The surface this nanobody covers on its target, a bacterial DUF190 domain-containing protein, takes in the end of a helix, polar side chains on nearby strands, and a loop rich in aromatic and aliphatic residues. All structures and outcomes here come from computational prediction, and none has been measured in a laboratory.

Target sequence: MDDAATLGQLEELAQRLGITVRYETLKGDGFPHSGGFCRIHGQDVVIINKKATGMEKMHVIIDALKRYDLSQVYILPSLRELLDVKNGQ

Starting nanobody: QVQLQESGGGLVQPGGSLRLSCAASGYIGTFVSANWVRQAPGEGREWVSGIVVRTGNTYYADSVKGRFTIARDNVKNTLYLLMDSLKSDDTAVYYCARIKRLGSTFKFEEYWGQGTQVTVSS

A model of the two together, with the target as the first chain:
């Protein structure tokens, strides 16, 4: 599975969980930021630097989703491995 | 004890239309999303469409964009999937699934219906 397809599947999972994924240009003083998880007005949001590489974007979403206990949610087998989710155990 | 029951499946010709329904019973509580997921014979499950309860935003898999429409009726506690321009590749068991967030924690639970068969004859 290529990086673009995997990123799309991660985004779909986040949407299904009610987590907002936003792409922004993130500025810094010579220190680029790929993004991260935050909570805005009680809503979980993952902000991703739209200038980040596909791999960096995937890592941002993966790291954000790992904050959750997803053991009771259906996850594609390939994503389950990426997210290190044990099936109902 | 949430229970979900799909209905509205059947046999249709390519190019035809169906409306699927998913009735919810028992205490529903606050769900974060309501979704349709399908499974074709011998395949894994494929998420089809979803609606995020808090925002009302709807989302669709690329394979169904422009052909399927998700809707809900909060009074009847019913989720719908309007399927137009059906193709043989849409043949599957269609499940409704709802995700509930457990309090303010980072835990989720997912509730599934029993499924309804959609068959698009070639």
């Amino acid at each position: 599975m290529d990086d673009a397809a995997t990123l799309g599947q991660l985004e779909e999972l986040a949407q299904r969980l009610g987590i907002t994924v936003r792409y922004e240009t993130l500025k810094g003083d010579g220190f680029p930021h790929s993004g991260g998880f935050c909570r805005i007005h009680g809503q979980d949001v993952v902000i991703i630097n739209k200038k980040a590489t596909g791999m960096e974007k995937m890592h941002v979403i993966i790291d954000a989703l790992k904050r959750y206990d997803l053991s009771q949610v259906y996850i594609l087998p390939s994503l389950r491995e990426l997210l290190d989710v044990k099936n109902g155990q | 004890q949430v229970q979900l029951q799909e209905s509205g499946g059947g046999l249709v010709q390519p190019g035809g239309s169906l409306r699927l329904s998913c009735a919810a019973s028992g205490y529903i509580g606050t769900f974060v999303s309501a979704n349709w997921v399908r499974q074709a014979p011998g395949e894994g499950r494929e998420w089809v469409s979803g609606i995020v309860v808090r925002t009302g935003n709807t989302y669709y898999a690329d394979s169904v964009k422009g052909r399927f429409t998700i809707a809900r009726d909060n009074v009847k506690n019913t989720l719908y999937l309007l399927m137009d321009s059906l193709k043989s590749d849409d043949t599957a068991v269609y499940y409704c699934a709802r995700i509930k967030r457990l309090g303010s924690t980072f835990k989720f639970e997912e509730y599934w219906g029993q499924g309804t068969q959609v068959t698009v004859s070639s």

Numbering runs sequentially along each chain, not by an antibody scheme. At the outset, the nanobody's S33, N35, W47 and I99 gather around target R16 on the helix, while CDR3 follows the target loop from Y68 to Y74. Each step applies its swaps to the baseline, the best design so far.

The first step, T55->S/F108->D, greatly reduces predicted binding. In the baseline, CDR3 residue F108 rests against target L17, Y68 and L70, whereas T55 in CDR2 has no consistent partner. The variant cannot be placed reliably on the target. A carboxylate would suit that hydrophobic patch poorly, which makes position 108 the likelier cause.

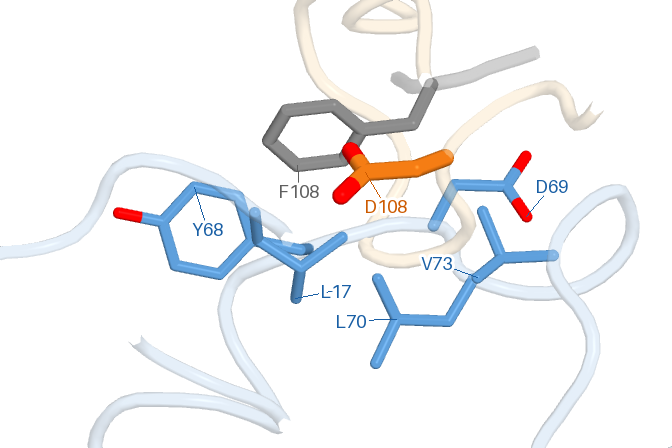
F108->D near target L17, Y68 and L70, with the variant overlaid on the baseline pose, the old side chain gray, the new one orange and target residues blue. Only one of the repeated predictions is pictured each time, with dashes for its possible hydrogen bonds; the description keeps to bonds found in a majority of the models.

A34->L/S104->R/F108->L also ranks far worse, and its binding mode is uncertain. Neither A34 in CDR1 nor S104 in CDR3 steadily touches the target beforehand. Leucine keeps position 108 hydrophobic but may fill the space by target L17, Y68 and L70 less well than a ring, although the other two swaps could also be responsible.

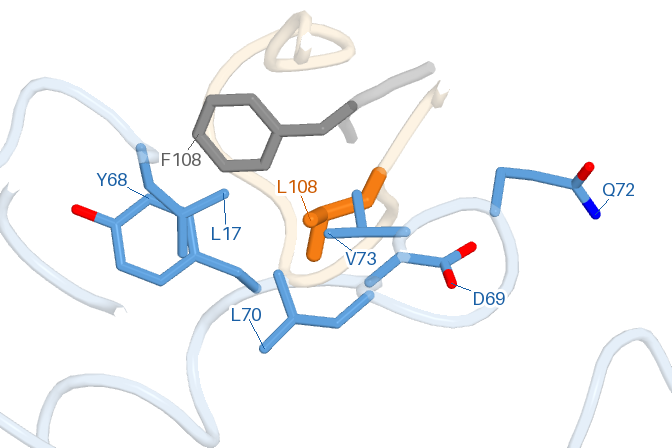
F108->L overlaid on the baseline pose, beside target L17, Y68 and L70.

With F106->I/E110->Q, predicted binding is improved, and both CDR3 swaps enter the baseline. Isoleucine gives up the ring's contacts with target F37 and R67 but retains packing against Y68 and the main-chain hydrogen bond with D69. Glutamine loses the salt bridge to target R16 while still engaging target Q72, V73 and Y74. Since contacts are only lost, they do not explain the gain.

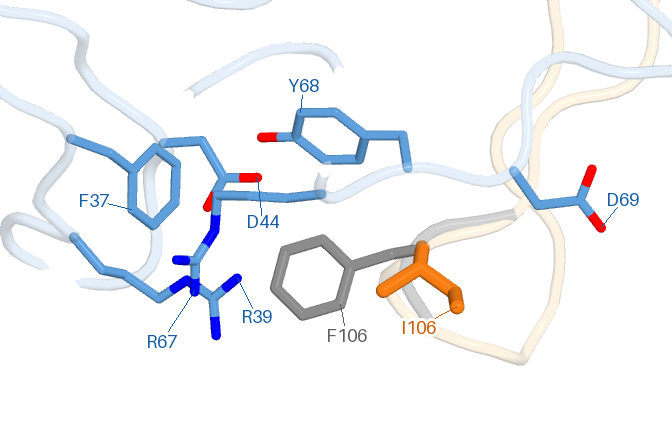
F106->I among target F37, R67, Y68 and D69.

V32->N/N35->R is predicted to destabilize the complex severely. These CDR1 positions face the target helix, V32 touching its L17 and N35 its R16. No dependable arrangement emerges for the variant. Plausibly, asparagine is a poor partner for a leucine, and a long cationic side chain crowds or repels the target's arginine.

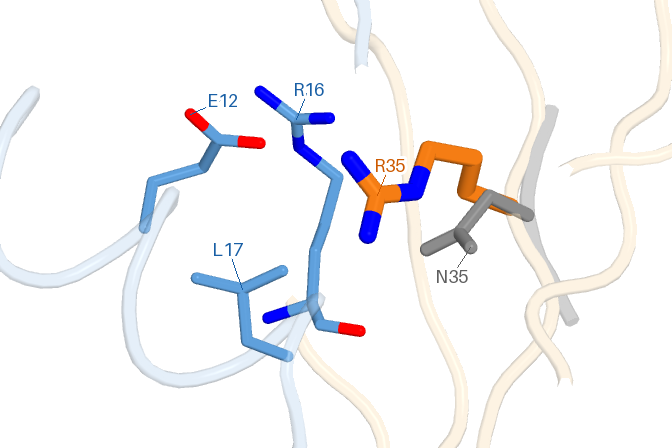
N35->R overlaid on the baseline pose, near target E12, R16 and L17.

Predicted binding is sharply reduced by S33->R/I106->L/F108->V. In the baseline, S33 of CDR1 hydrogen-bonds to the backbone of target R16, I106 lies against target Y68, and F108 covers the hydrophobic patch. Arginine may be too large for the serine's place and valine too small for the ring's, but the variant has no trustworthy pose in which to check.

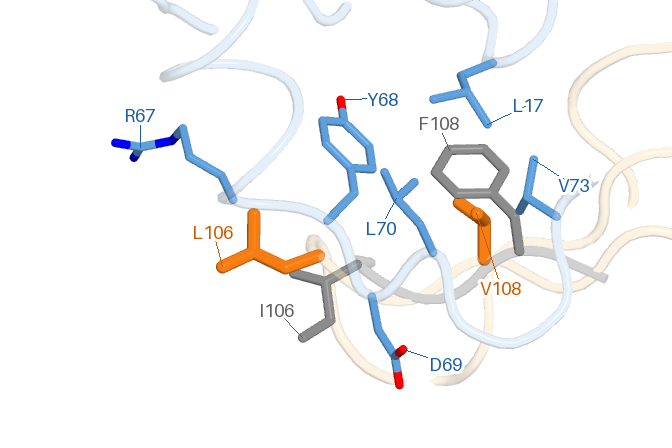
F108->V and I106->L with target L17, Y68, D69 and L70.

Y59->N/I106->T leaves predicted binding essentially unchanged, and the baseline stays. In CDR2, asparagine keeps the tyrosine's contact with target Q15 and adds a hydrogen bond to it. Threonine preserves the interactions with target Y68 and D69, suggesting that a smaller, more polar beta-branched residue can serve at position 106.

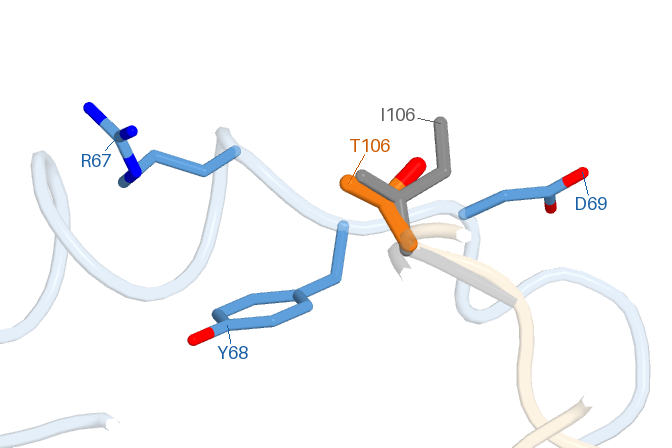
I106->T beside target R67, Y68 and D69.

The step Y59->E/I106->L/K107->H ranks far worse. Glutamate still touches target Q15 but brings a negative charge close to target E12. In CDR3, L106 and H107 maintain their predecessors' contacts with the target loop at Y68 and D69. Repulsion is the most visible explanation, though the CDR3 swaps may contribute.

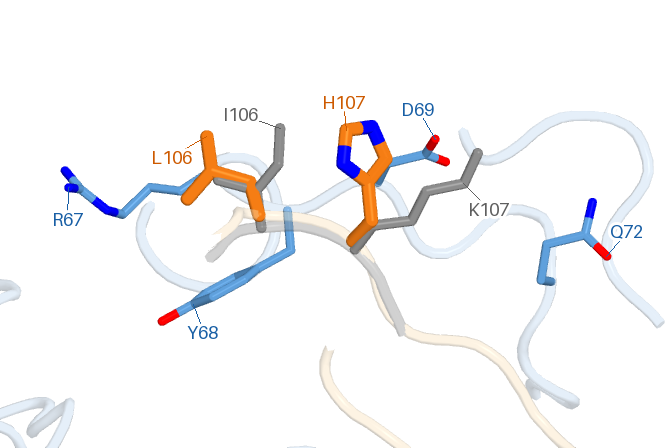
I106->L and K107->H alongside target R67, Y68, D69 and Q72.

For V32->P/Q110->D, predicted binding is much reduced, and the nanobody finds no well-defined position. Baseline V32 contacts target L17, while Q110 lies against target V73 and hydrogen-bonds to the backbone on either side of it. Proline could distort CDR1, and the short, charged aspartate may follow the target loop less well.

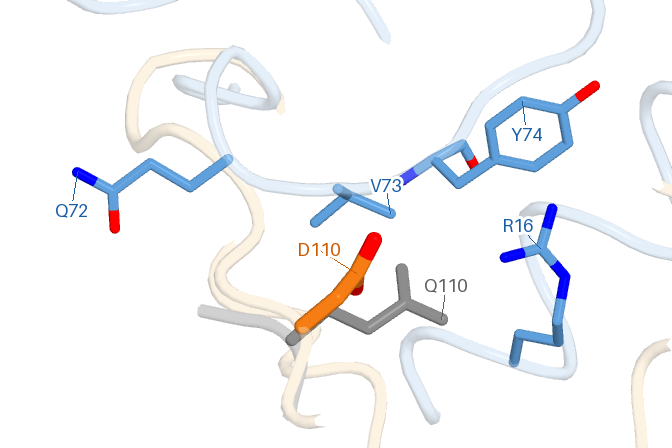
Q110->D overlaid on the baseline pose, with target R16, Q72, V73 and Y74.

V32->A/I106->F is predicted to destabilize the complex strongly, leaving its geometry unresolved. Alanine offers target L17 less hydrophobic surface than valine does. Phenylalanine at 106 is compatible with a defined interface in the starting design, so suspicion falls partly on position 32, although neither swap is tested alone.

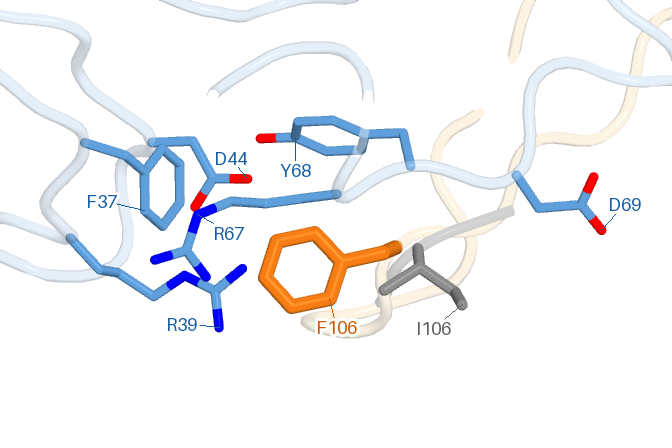
I106->F near target F37, R67, Y68 and D69.

I28->T/S104->N ranks better and becomes the baseline. Position 28 in CDR1 makes no lasting target contact before or after, and the new asparagine in CDR3 only grazes target R39. An amide can accept a hydrogen bond from arginine, but so faint a contact hardly accounts for the result.

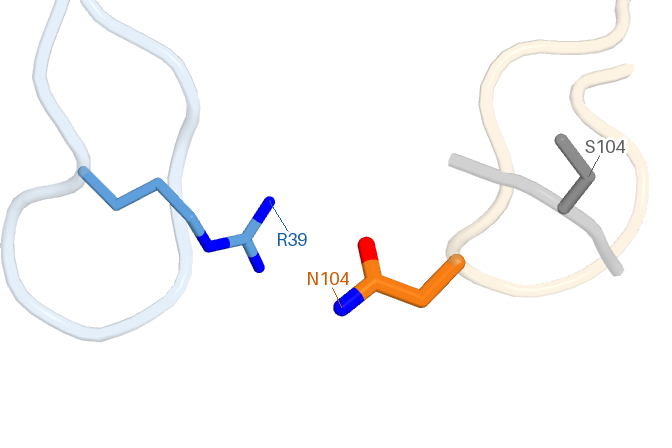
S104->N next to target R39, with the previous nanobody overlaid on the new pose.

After N104->R/I106->F, predicted binding is greatly reduced. R104 forms a backbone-mediated hydrogen bond with target R39, and F106 again reaches target F37 and R67. Elsewhere, F108 gains contact with target V73, while R54 stops packing against target Q43. Added contacts evidently need not help; an arginine near another arginine, or a shift caused by the ring, might outweigh them.

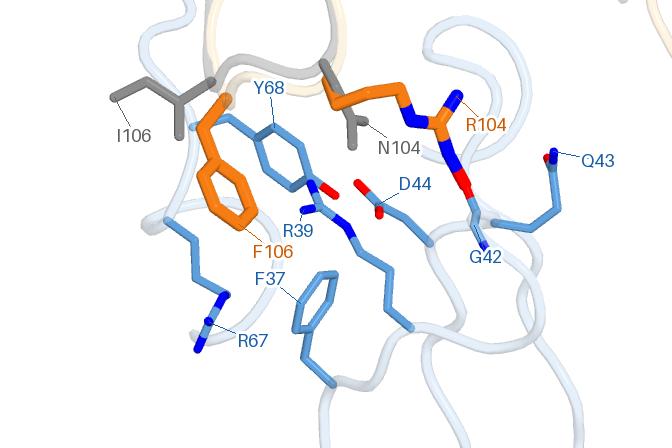
I106->F and N104->R with target F37, R39, R67 and Y68.

N104->S/I106->F/Q110->E, which restores the original CDR3, ranks worse. Serine loses the glancing contact with target R39, phenylalanine picks up target R67, and glutamate recovers the salt bridge to target R16 and a main-chain hydrogen bond with target Q72. As in the third step, the design with that salt bridge and ring is the less favored.

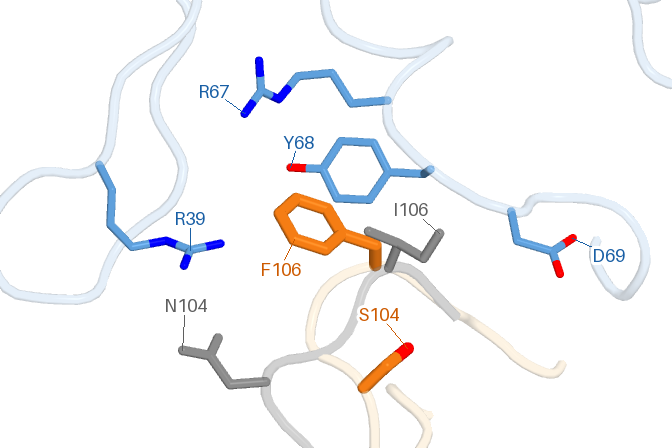
I106->F and N104->S near target R39, R67, Y68 and D69.

R54->A/F108->V reduces predicted binding drastically and yields no reliable complex. Alanine cannot make the hydrogen bonds that R54 in CDR2 offers target T20 and Q43, and valine is much smaller than the ring spanning target L17, Y68 and L70. Either loss could explain the outcome.

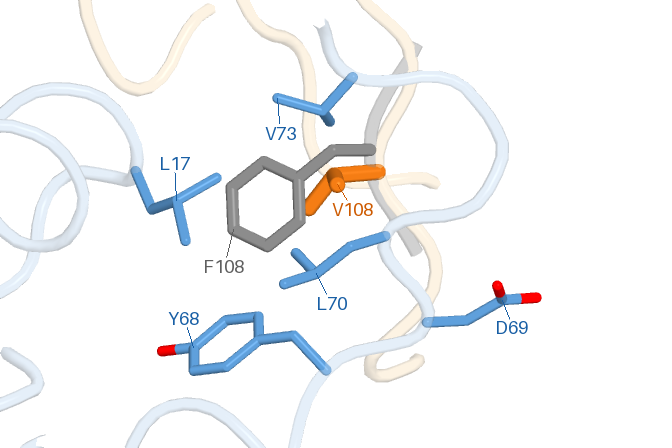
F108->V facing target L17, Y68 and L70.

T30->G/A34->M/Q110->M is predicted to stabilize the complex, and all three swaps are carried forward. The CDR1 positions 30 and 34 remain without steady target contact. M110 trades a hydrogen bond to the backbone of target Y74 for packing against that residue, while still touching target V73. Framework W47 gains target Y74 and L76 and leaves target E12, and N35 loosens from target R16. Better nonpolar packing along the loop is a reasonable inference, though the CDR1 swaps may act indirectly.

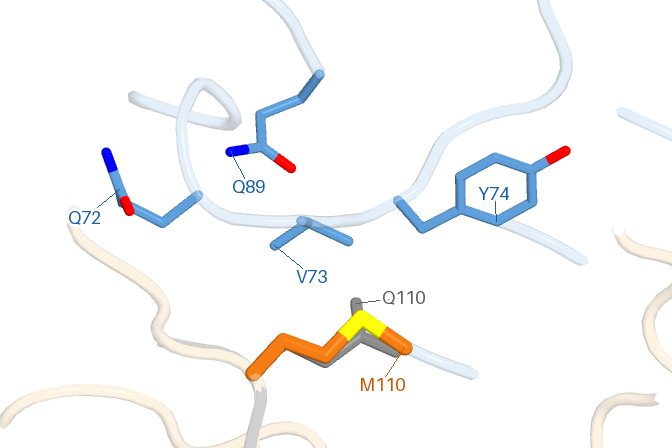
Q110->M beside target Q72, V73 and Y74.

Against this baseline, N35->Q/R54->Y/R101->K ranks far worse, with no credible placement. Beforehand, N35 only brushes target R16, R54 hydrogen-bonds to target Q43, and R101 in CDR3 forms a salt bridge with target D44 despite the nearby target R39. Lysine keeps the charge but lacks arginine's forked hydrogen-bonding group. That may matter, as may the longer amide at 35 or the rigid ring at 54.

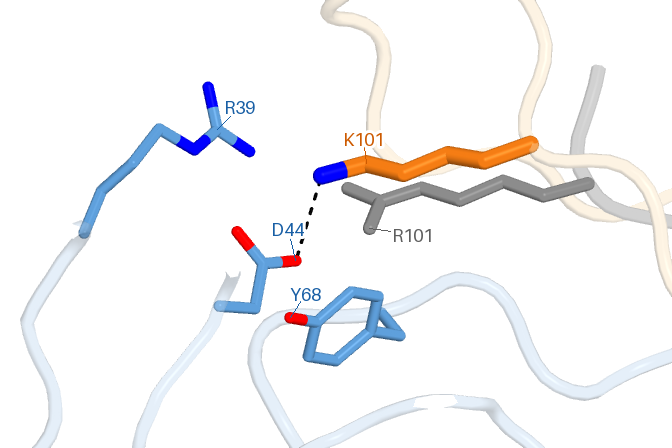
R101->K with target R39, D44 and Y68.

Predicted binding is reduced by the CDR2 pair V52->N/R54->Q. Valine sits against target Q15, whereas asparagine only skims target Q15 and G18. Glutamine keeps a hydrogen bond to target Q43 but not the packing. W47 also loses target L76, and N104 loses the hydrogen bond it makes to target R39 in the baseline, suggesting that looser CDR2 packing is felt across the interface.

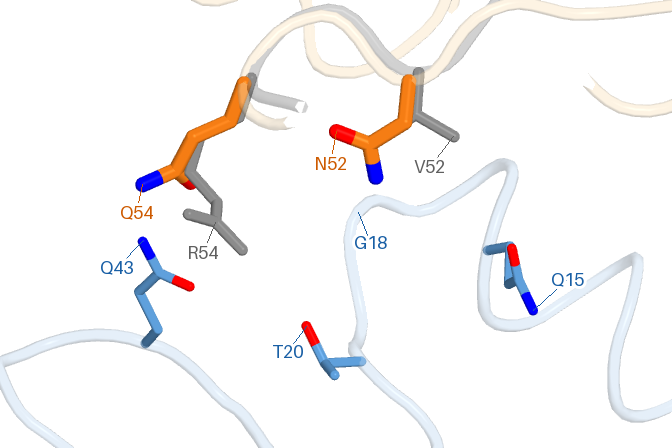
R54->Q and V52->N near target Q15, G18, T20 and Q43.

The best design overall carries I28->T/T30->G/A34->M/S104->N/F106->I/E110->M. It ranks far better than the starting nanobody, and its interface is predicted with confidence.

Final nanobody: QVQLQESGGGLVQPGGSLRLSCAASGYTGGFVSMNWVRQAPGEGREWVSGIVVRTGNTYYADSVKGRFTIARDNVKNTLYLLMDSLKSDDTAVYYCARIKRLGNTIKFEMYWGQGTQVTVSS

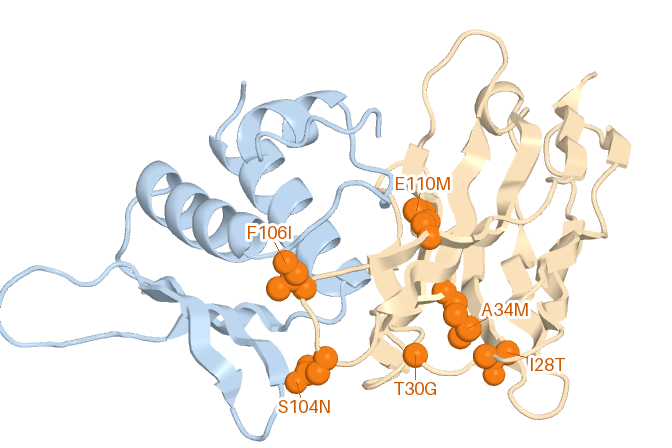
The whole final complex, with the target pale blue, the nanobody pale orange and side chains that differ from the start as orange spheres.

The predictions favor a binder that covers the target's helix end and loop with hydrophobic side chains. That means an aromatic F108 against target L17, Y68 and L70, a beta-branched residue at 106 whose backbone pairs with target D69, and M110 joining framework R45, W47 and W112 around target Y74. Along target Q15 to L17, they favor nonpolar V32, V52 and I99 with a small, hydrogen-bonding S33. The strands take polar partners: R54 for target Q43, R101 for target D44 and neutral N104 for target R39.

Because swaps always come in groups, the cautions are inferences. The predictions disfavor designs that remove the ring at 108, replace V32 or R54, put arginine at 33, 35 or 104, or bring an acid near target E12. A salt bridge to target R16 appears dispensable, and a bulky ring at 106 adds contacts without any sign of improving predicted binding.